# Side-chain preferences of a minibinder directed at an AAA+ lid domain

The target was an AAA ATPase AAA+ lid domain-containing protein from Pentapetalae, and the sequence used may represent a single domain of it.

Target sequence: MHSGRLDRKIEFPHPTKEAIAWILQIHSRKMNVHPDVNFEELGRSTDDFNGAQLKAVCAEVGMLALRRDASEENHEDFNEGIIQVQAKKKASLHYYA

The starting design was a helical minibinder of 91 residues.

Starting sequence: SIPLSPGEHQRLMSRVVDRILDLMEMYKGQGLSELEIAKRVAAWIRRELADYLHAAYAALQILPGLMEDRDAKAYVAEAQREVQREIEAEQ

Here is the predicted structure of the unmutated complex.
């Protein structure tokens, strides 16, 4: 391991906005997703998210739909899921920074 | 590389994503590791989309997001660089 130089995002650490939209859509196929969900918009809203954060978004969306006793995940569930993941990210960064 | 309108690109990507998922499921059923799957699927992407380099690049950006194995992701990242270089060579 060559220190430092190999540790920076050498092999495309973040997917493009288009790829993010497809990745979210693909993970959501395991669930019932309302047809009004706009994955292109969600991809733009999560442009700086890594793979772990995108997975976390999908987990939050599932929990939100479950809590409202819904059979389908809607666009608002995704927006709220993104907010929840962003809030956890901010809480980690704002601790006596 | 053959240029596509945004609508043509989207339709192509929809077909490609569906096929990628089918291939991954099939290879998982055969007991292949994620690294073996990455090699086969990346090769299919490169062959199927040889004339559509921007679509190939997009498909290769999606693939690591569907995998957990570090070596599989690294393999796909190298394939992404190869396609990116081919795109740049056409400039």
């Amino acid at each position: 391991m060559h220190s430092g130089r190999l540790d920076r995002k050498i092999e495309f650490p973040h997917p493009t906005k288009e790829a993010i939209a497809w990745i979210l859509q693909i993970h959501s196929r395991k669930m019932n997703v309302h047809p009004d969900v706009n994955f292109e918009e969600l991809g733009r809203s999560t442009d700086d998210f890594n793979g772990a954060q995108l997975k976390a978004v999908c987990a939050e969306v599932g929990m939100l739909a479950l809590r409202r006793d819904a059979s389908e995940e809607n666009h608002e569930d995704f927006n709220e899921g993104i907010i929840q993941v962003q809030a956890k990210k901010k809480a980690s960064l704002h601790y006596y920074a | 590389s053959i240029p596509l309108s945004p609508g043509e690109h989207q339709r192509l990507m929809s077909r490609v994503v569906d096929r990628i998922l089918d291939l991954m499921e099939m290879y998982k059923g055969q007991g292949l590791s994620e690294l073996e799957i990455a090699k086969r699927v990346a090769a299919w992407i490169r062959r199927e989309l040889a004339d559509y380099l921007h679509a190939a690049y997009a498909a290769l950006q999606i693939l690591p997001g569907l995998m957990e194995d570090r070596d599989a992701k690294a393999y796909v990242a190298e394939a992404q660089r190869e396609v990116q270089r081919e795109i740049e060579a056409e400039q």

The site on the target comprised the helical residues R8, E11, E18, A19, I20, W22, I23, I26, H27, G51, L54 and K55, together with the loop residues F12, P13, H14, P15, T16, R29 and N50. It therefore presented a mixture of nonpolar, polar and charged side chains.

All structures and effects on binding described here were computed, not measured. Each mutant was built from, and compared with, the best design available at that point, termed the template.

## 1. D18N

The D18N mutant ranked about level with the starting design. In helix 1 of the binder, D18 had formed a salt bridge with target R29, and the neutral amide of N18 replaced this with a hydrogen bond. Binder Q61 also gained a hydrogen bond to target T16. A polar partner for R29 appeared to suffice without a negative charge, but the substitution was not retained.

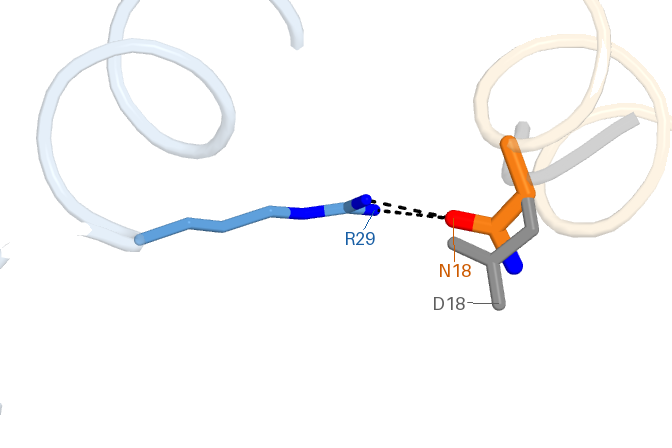
D18N beside target R29, with the old side chain in gray, the new one in orange and target residues in blue. Here and below, any dashes link polar atoms that lie close in one sampled model; the text counts only contacts that most of the models share.

## 2. Q61K

Q61K scored far below the template. The original glutamine, in helix 3, rested against target T16, whereas the mutant could not be placed reliably on the target. Lysine is longer, positively charged and unable to accept hydrogen bonds, any of which might have suited this position poorly.

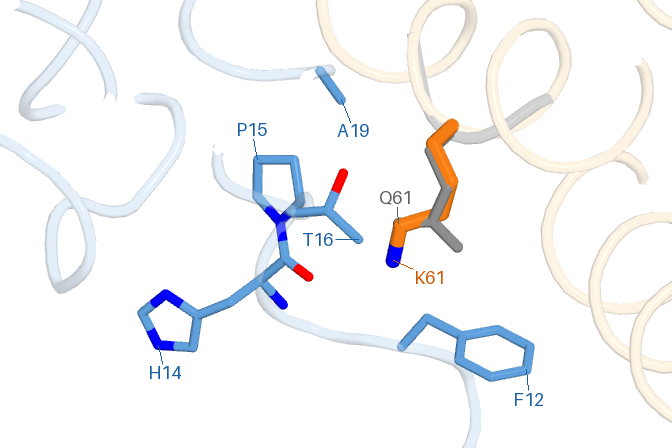
Q61K overlaid on the template's pose, near target F12, H14, P15, T16 and A19.

## 3. Q10E

By the model, the Q10E mutant was much less likely to bind. Binder Q10, in helix 1, had only grazed target W22, and no dependable complex was obtained with glutamate. A charge beside the indole ring may have been unfavorable, although so marginal a contact did not explain the size of the effect.

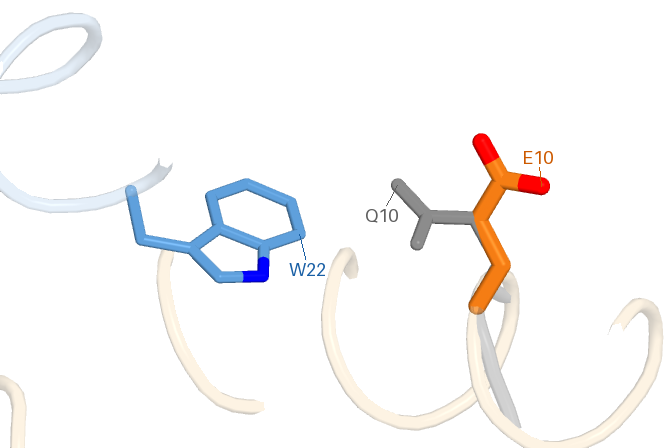
Q10E overlaid on the template's pose, beside target W22.

## 4. Q61D/A77V

The double mutant Q61D/A77V ranked far lower than the template. Binder Q61 had contacted target T16, while A77, in helix 4, had lightly brushed target F12. The mutant's binding mode was unresolved, and the two effects could not be separated. Together with Q61K, the result was compatible with a preference for a neutral residue at position 61.

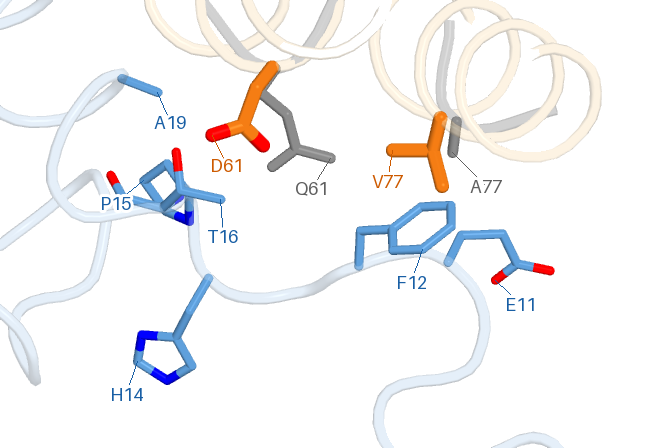
Q61D/A77V overlaid on the template's pose, near target E11, F12, H14, P15, T16 and A19.

## 5. M13F

M13F was markedly inferior by the score. Methionine in helix 1 had lain against target W22, but the phenylalanine mutant gave no trustworthy arrangement. Both residues are hydrophobic, which suggested that shape mattered: a flexible methionine can adapt to an indole surface more readily than a rigid ring can.

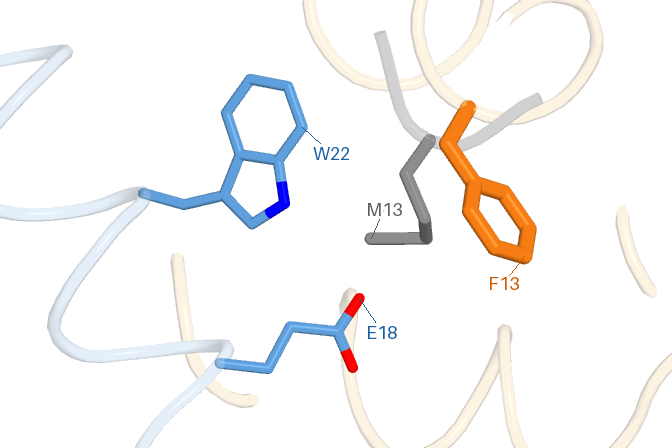
M13F overlaid on the template's pose, near target E18 and W22.

## 6. V17F/G65A

The V17F/G65A mutant scored well below the template. Binder V17, in helix 1, had fitted against target W22 and I26, and the backbone of G65, in helix 3, had hydrogen-bonded to target H27. The model was unsure where the mutant would sit. Crowding by phenylalanine was plausible, but neither substitution could be held responsible from this pair alone.

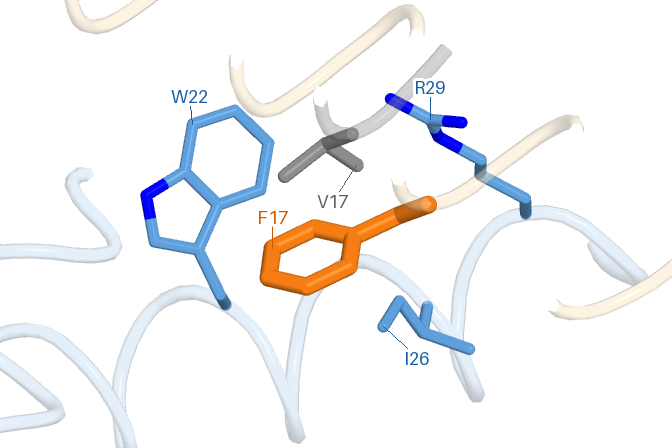
V17F near target W22, I26 and R29.

## 7. L21R

With L21R, the design ranked far lower. The leucine, in helix 1, had made a nonpolar contact with target I26, and the mutant lacked a reliable docking geometry. Arginine would have brought a positive charge to this hydrophobic surface and close to target R29, a likely source of repulsion.

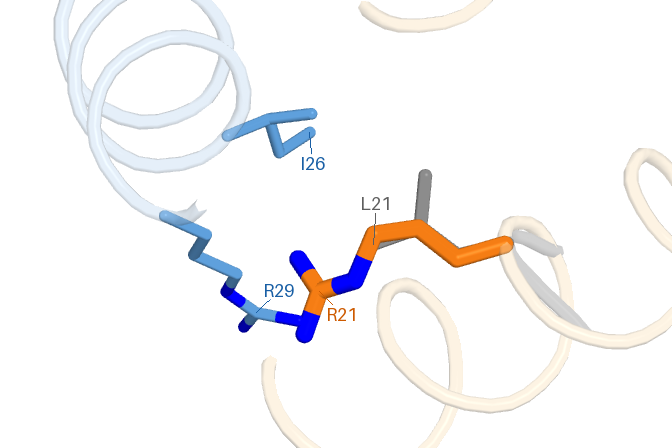
L21R overlaid on the template's pose, near target I26 and R29.

## 8. V17I

V17I made binding much less likely, according to the model. Valine had nestled against target W22 and I26, yet no credible complex emerged with isoleucine. Because the substitution preserved both hydrophobicity and β-branching while adding a single carbon, the space at this position was probably tightly limited.

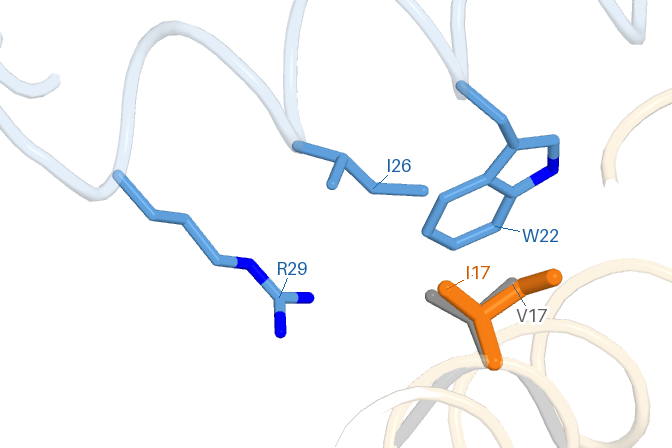
V17I overlaid on the template's pose, near target W22, I26 and R29.

## 9. A58L

The A58L mutant ranked higher and became the new template. Alanine in helix 3 had scarcely reached target E18, whereas leucine lay against both E18 and A19. The larger side chain presumably filled unused space, covering the alanine methyl group and the aliphatic portion of the glutamate.

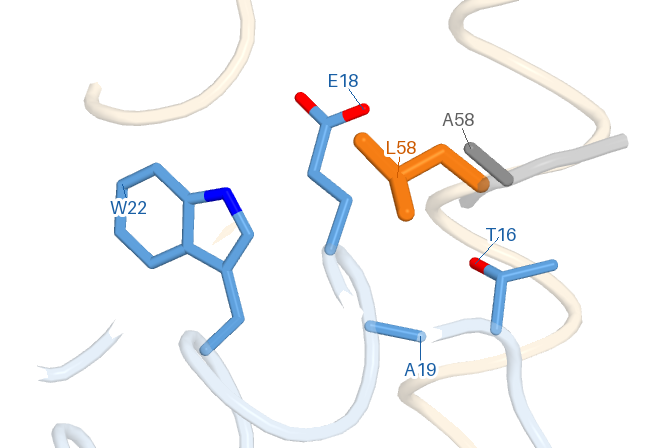
A58L near target T16, E18, A19 and W22.

## 10. I62Y

I62Y scored far below the template, which now carried L58. Binder I62, in helix 3, had been seated against target A19 and W22, and the tyrosine mutant could not be positioned with confidence. A large ring bearing a hydroxyl group was probably a poor match for a space already occupied by a compact aliphatic residue.

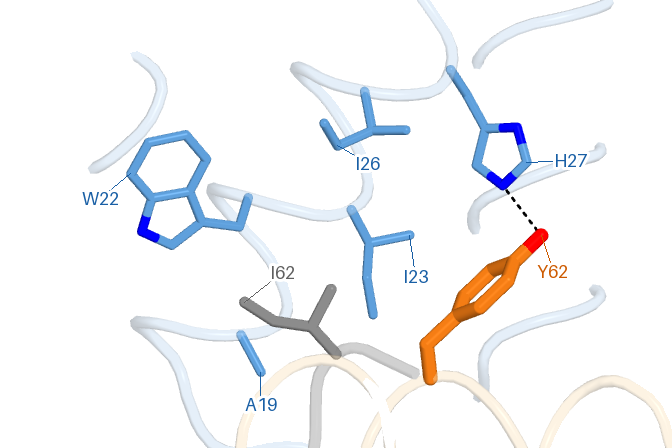
I62Y near target A19, W22, I23, I26 and H27.

## 11. G65L

G65L was superior by the score and was carried forward. The backbone hydrogen bond from glycine to target H27 gave way to leucine contacts with target P15, I23 and G51. Binder L66 also engaged target I23, while Q61 lost a contact with target A19. The added nonpolar burial seemed to outweigh these losses, and leucine may also have stabilized helix 3.

Since position 65 accepted a large side chain, V17F became the likelier cause of the decline in mutant 6.

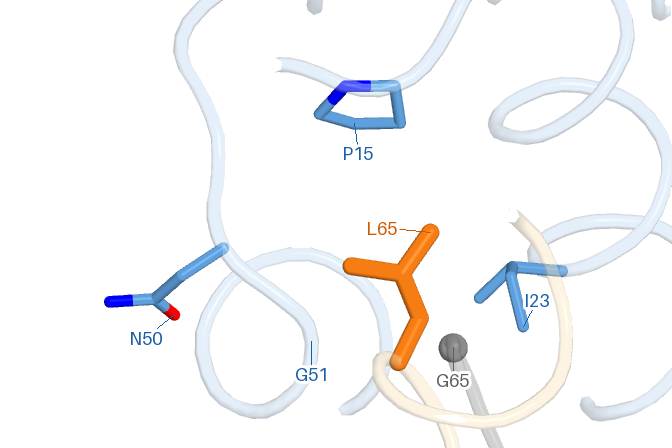
G65L near target P15, I23, N50 and G51.

## 12. L58K

The L58K mutant ranked far beneath the template. Leucine had covered target E18 and A19, whereas lysine left the complex poorly defined. Although a salt bridge with E18 might have been expected, the series of alanine, leucine and lysine suggested that this position benefited from nonpolar bulk rather than complementary charge.

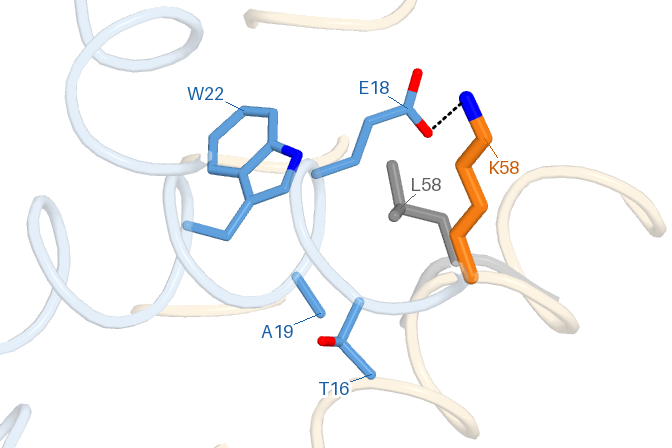
L58K near target T16, E18, A19 and W22.

## 13. V17D

V17D was strongly inferior to the template by the score. Aspartate still touched target I26 but lacked valine's contact with W22. Binder L66 also parted from target I26, and A77 from target F12. The cost of burying a carboxylate was a likely cause; taken with the larger residues tested earlier, this implied that position 17 had to be both small and nonpolar.

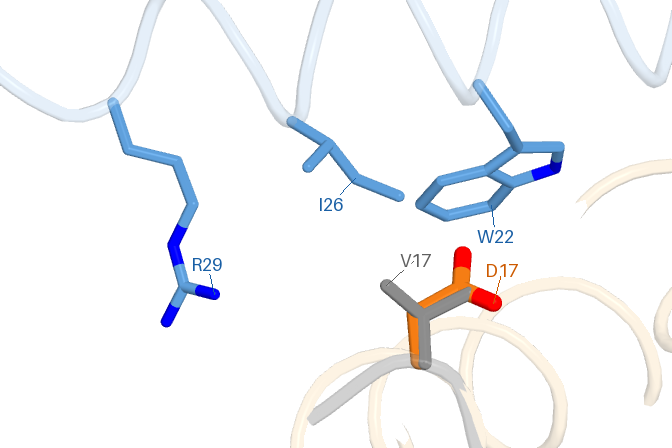
V17D near target W22, I26 and R29.

## 14. P64F

The P64F mutant was more likely to bind, by the model, and replaced the template. Proline in helix 3 had made no persistent contact with the target, whereas phenylalanine met target F12. Binder Q61 and L65 both gained contact with target A19. Aromatic packing probably contributed, although removing a proline may also have helped the helix settle against the site.

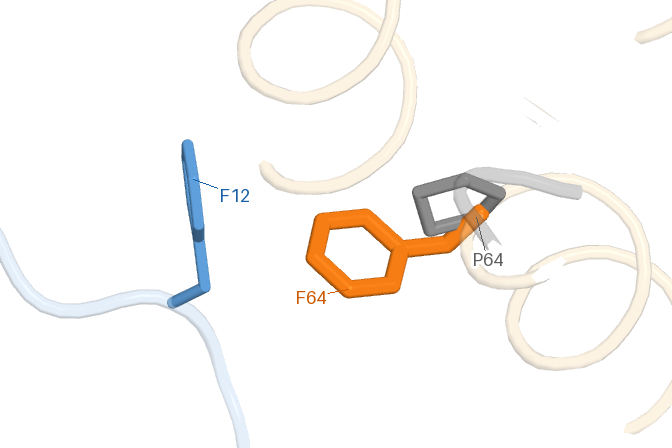
P64F beside target F12.

## 15. M13Y

M13Y scored far below the template. Tyrosine kept methionine's contact with target W22, and binder Q10 now touched that residue too. However, the hydrogen bond from binder H9 to target E18 was lost, as was the salt bridge from binder E68 to target K55. Like M13F, this suggested that a ring at position 13 disturbed the seating of the binder.

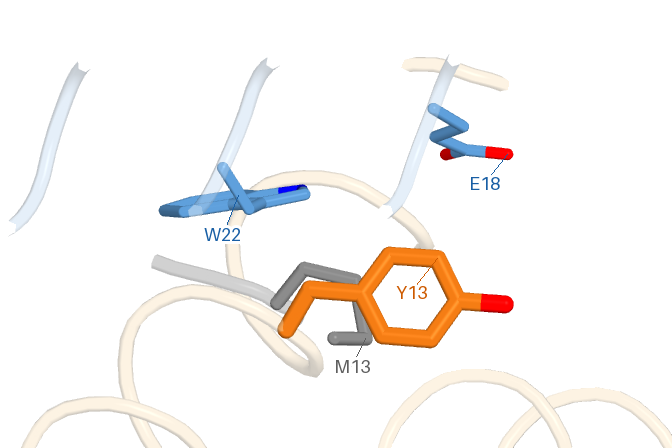
M13Y near target E18 and W22.

## 16. L66Q

The model judged L66Q much less likely to bind. Leucine in helix 3 had spanned target I23 and I26; glutamine retained I23 and hydrogen-bonded to H27, but no longer reached I26. Binder I62 also lost contact with target A19. The new hydrogen bond apparently did not compensate for the reduced hydrophobic packing.

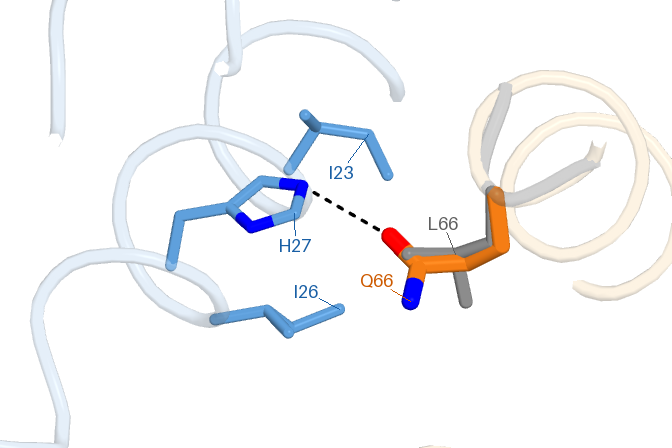
L66Q near target I23, I26 and H27.

## 17. M24R/K73Q

M24R/K73Q ranked above the template and was adopted. Position 24, in helix 1, had no consistent target contact as either methionine or arginine. In helix 4, K73 had leaned on target F12, which Q73 only skimmed, while binder L65 gained contact with target L54. These changes did not clearly explain the improvement, and neither substitution could be credited individually.

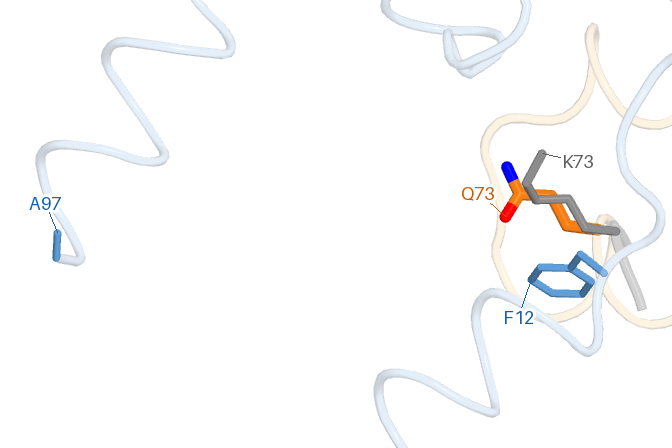
K73Q near target F12 and A97.

## The resulting design and the preferences of the target

The best design carried M24R/A58L/P64F/G65L/K73Q. It ranked far higher than the starting design, and its interface was predicted with confidence.

Final sequence: SIPLSPGEHQRLMSRVVDRILDLREMYKGQGLSELEIAKRVAAWIRRELADYLHAAYLALQILFLLMEDRDAQAYVAEAQREVQREIEAEQ

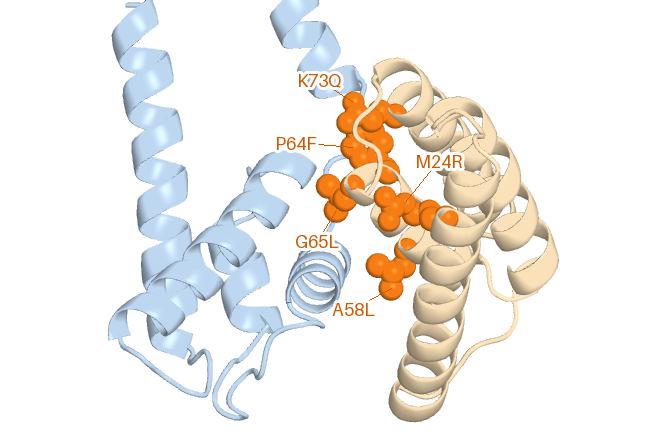
The final complex, with the target in pale blue, the binder in pale orange and side chains that differ from the starting design as orange spheres.

The predictions favored a closely fitted hydrophobic core over target A19, W22, I23 and I26. On the binder, this meant flexible methionine at position 13, small valine at 17, and aliphatic residues at 21, 62 and 66. Added nonpolar bulk was favored where helix 3 had made little side-chain contact: leucine at 58 against target E18 and A19, phenylalanine at 64 against F12, and leucine at 65 against P15, A19, I23, G51 and L54.

Around this core, the model favored retaining neutral Q61, which ultimately hydrogen-bonded to both the side chain and backbone of target T16. Position 18 accepted aspartate or asparagine opposite target R29. Binder H9 and E68 paired with target E18 and K55, respectively, although neither was substituted.

The changes to avoid, by these predictions, were aromatic rings at binder positions 13 and 62, greater bulk at 17, charge at 10, 17, 21, 58 or 61, and the exchange of hydrophobic contact for a hydrogen bond at 66.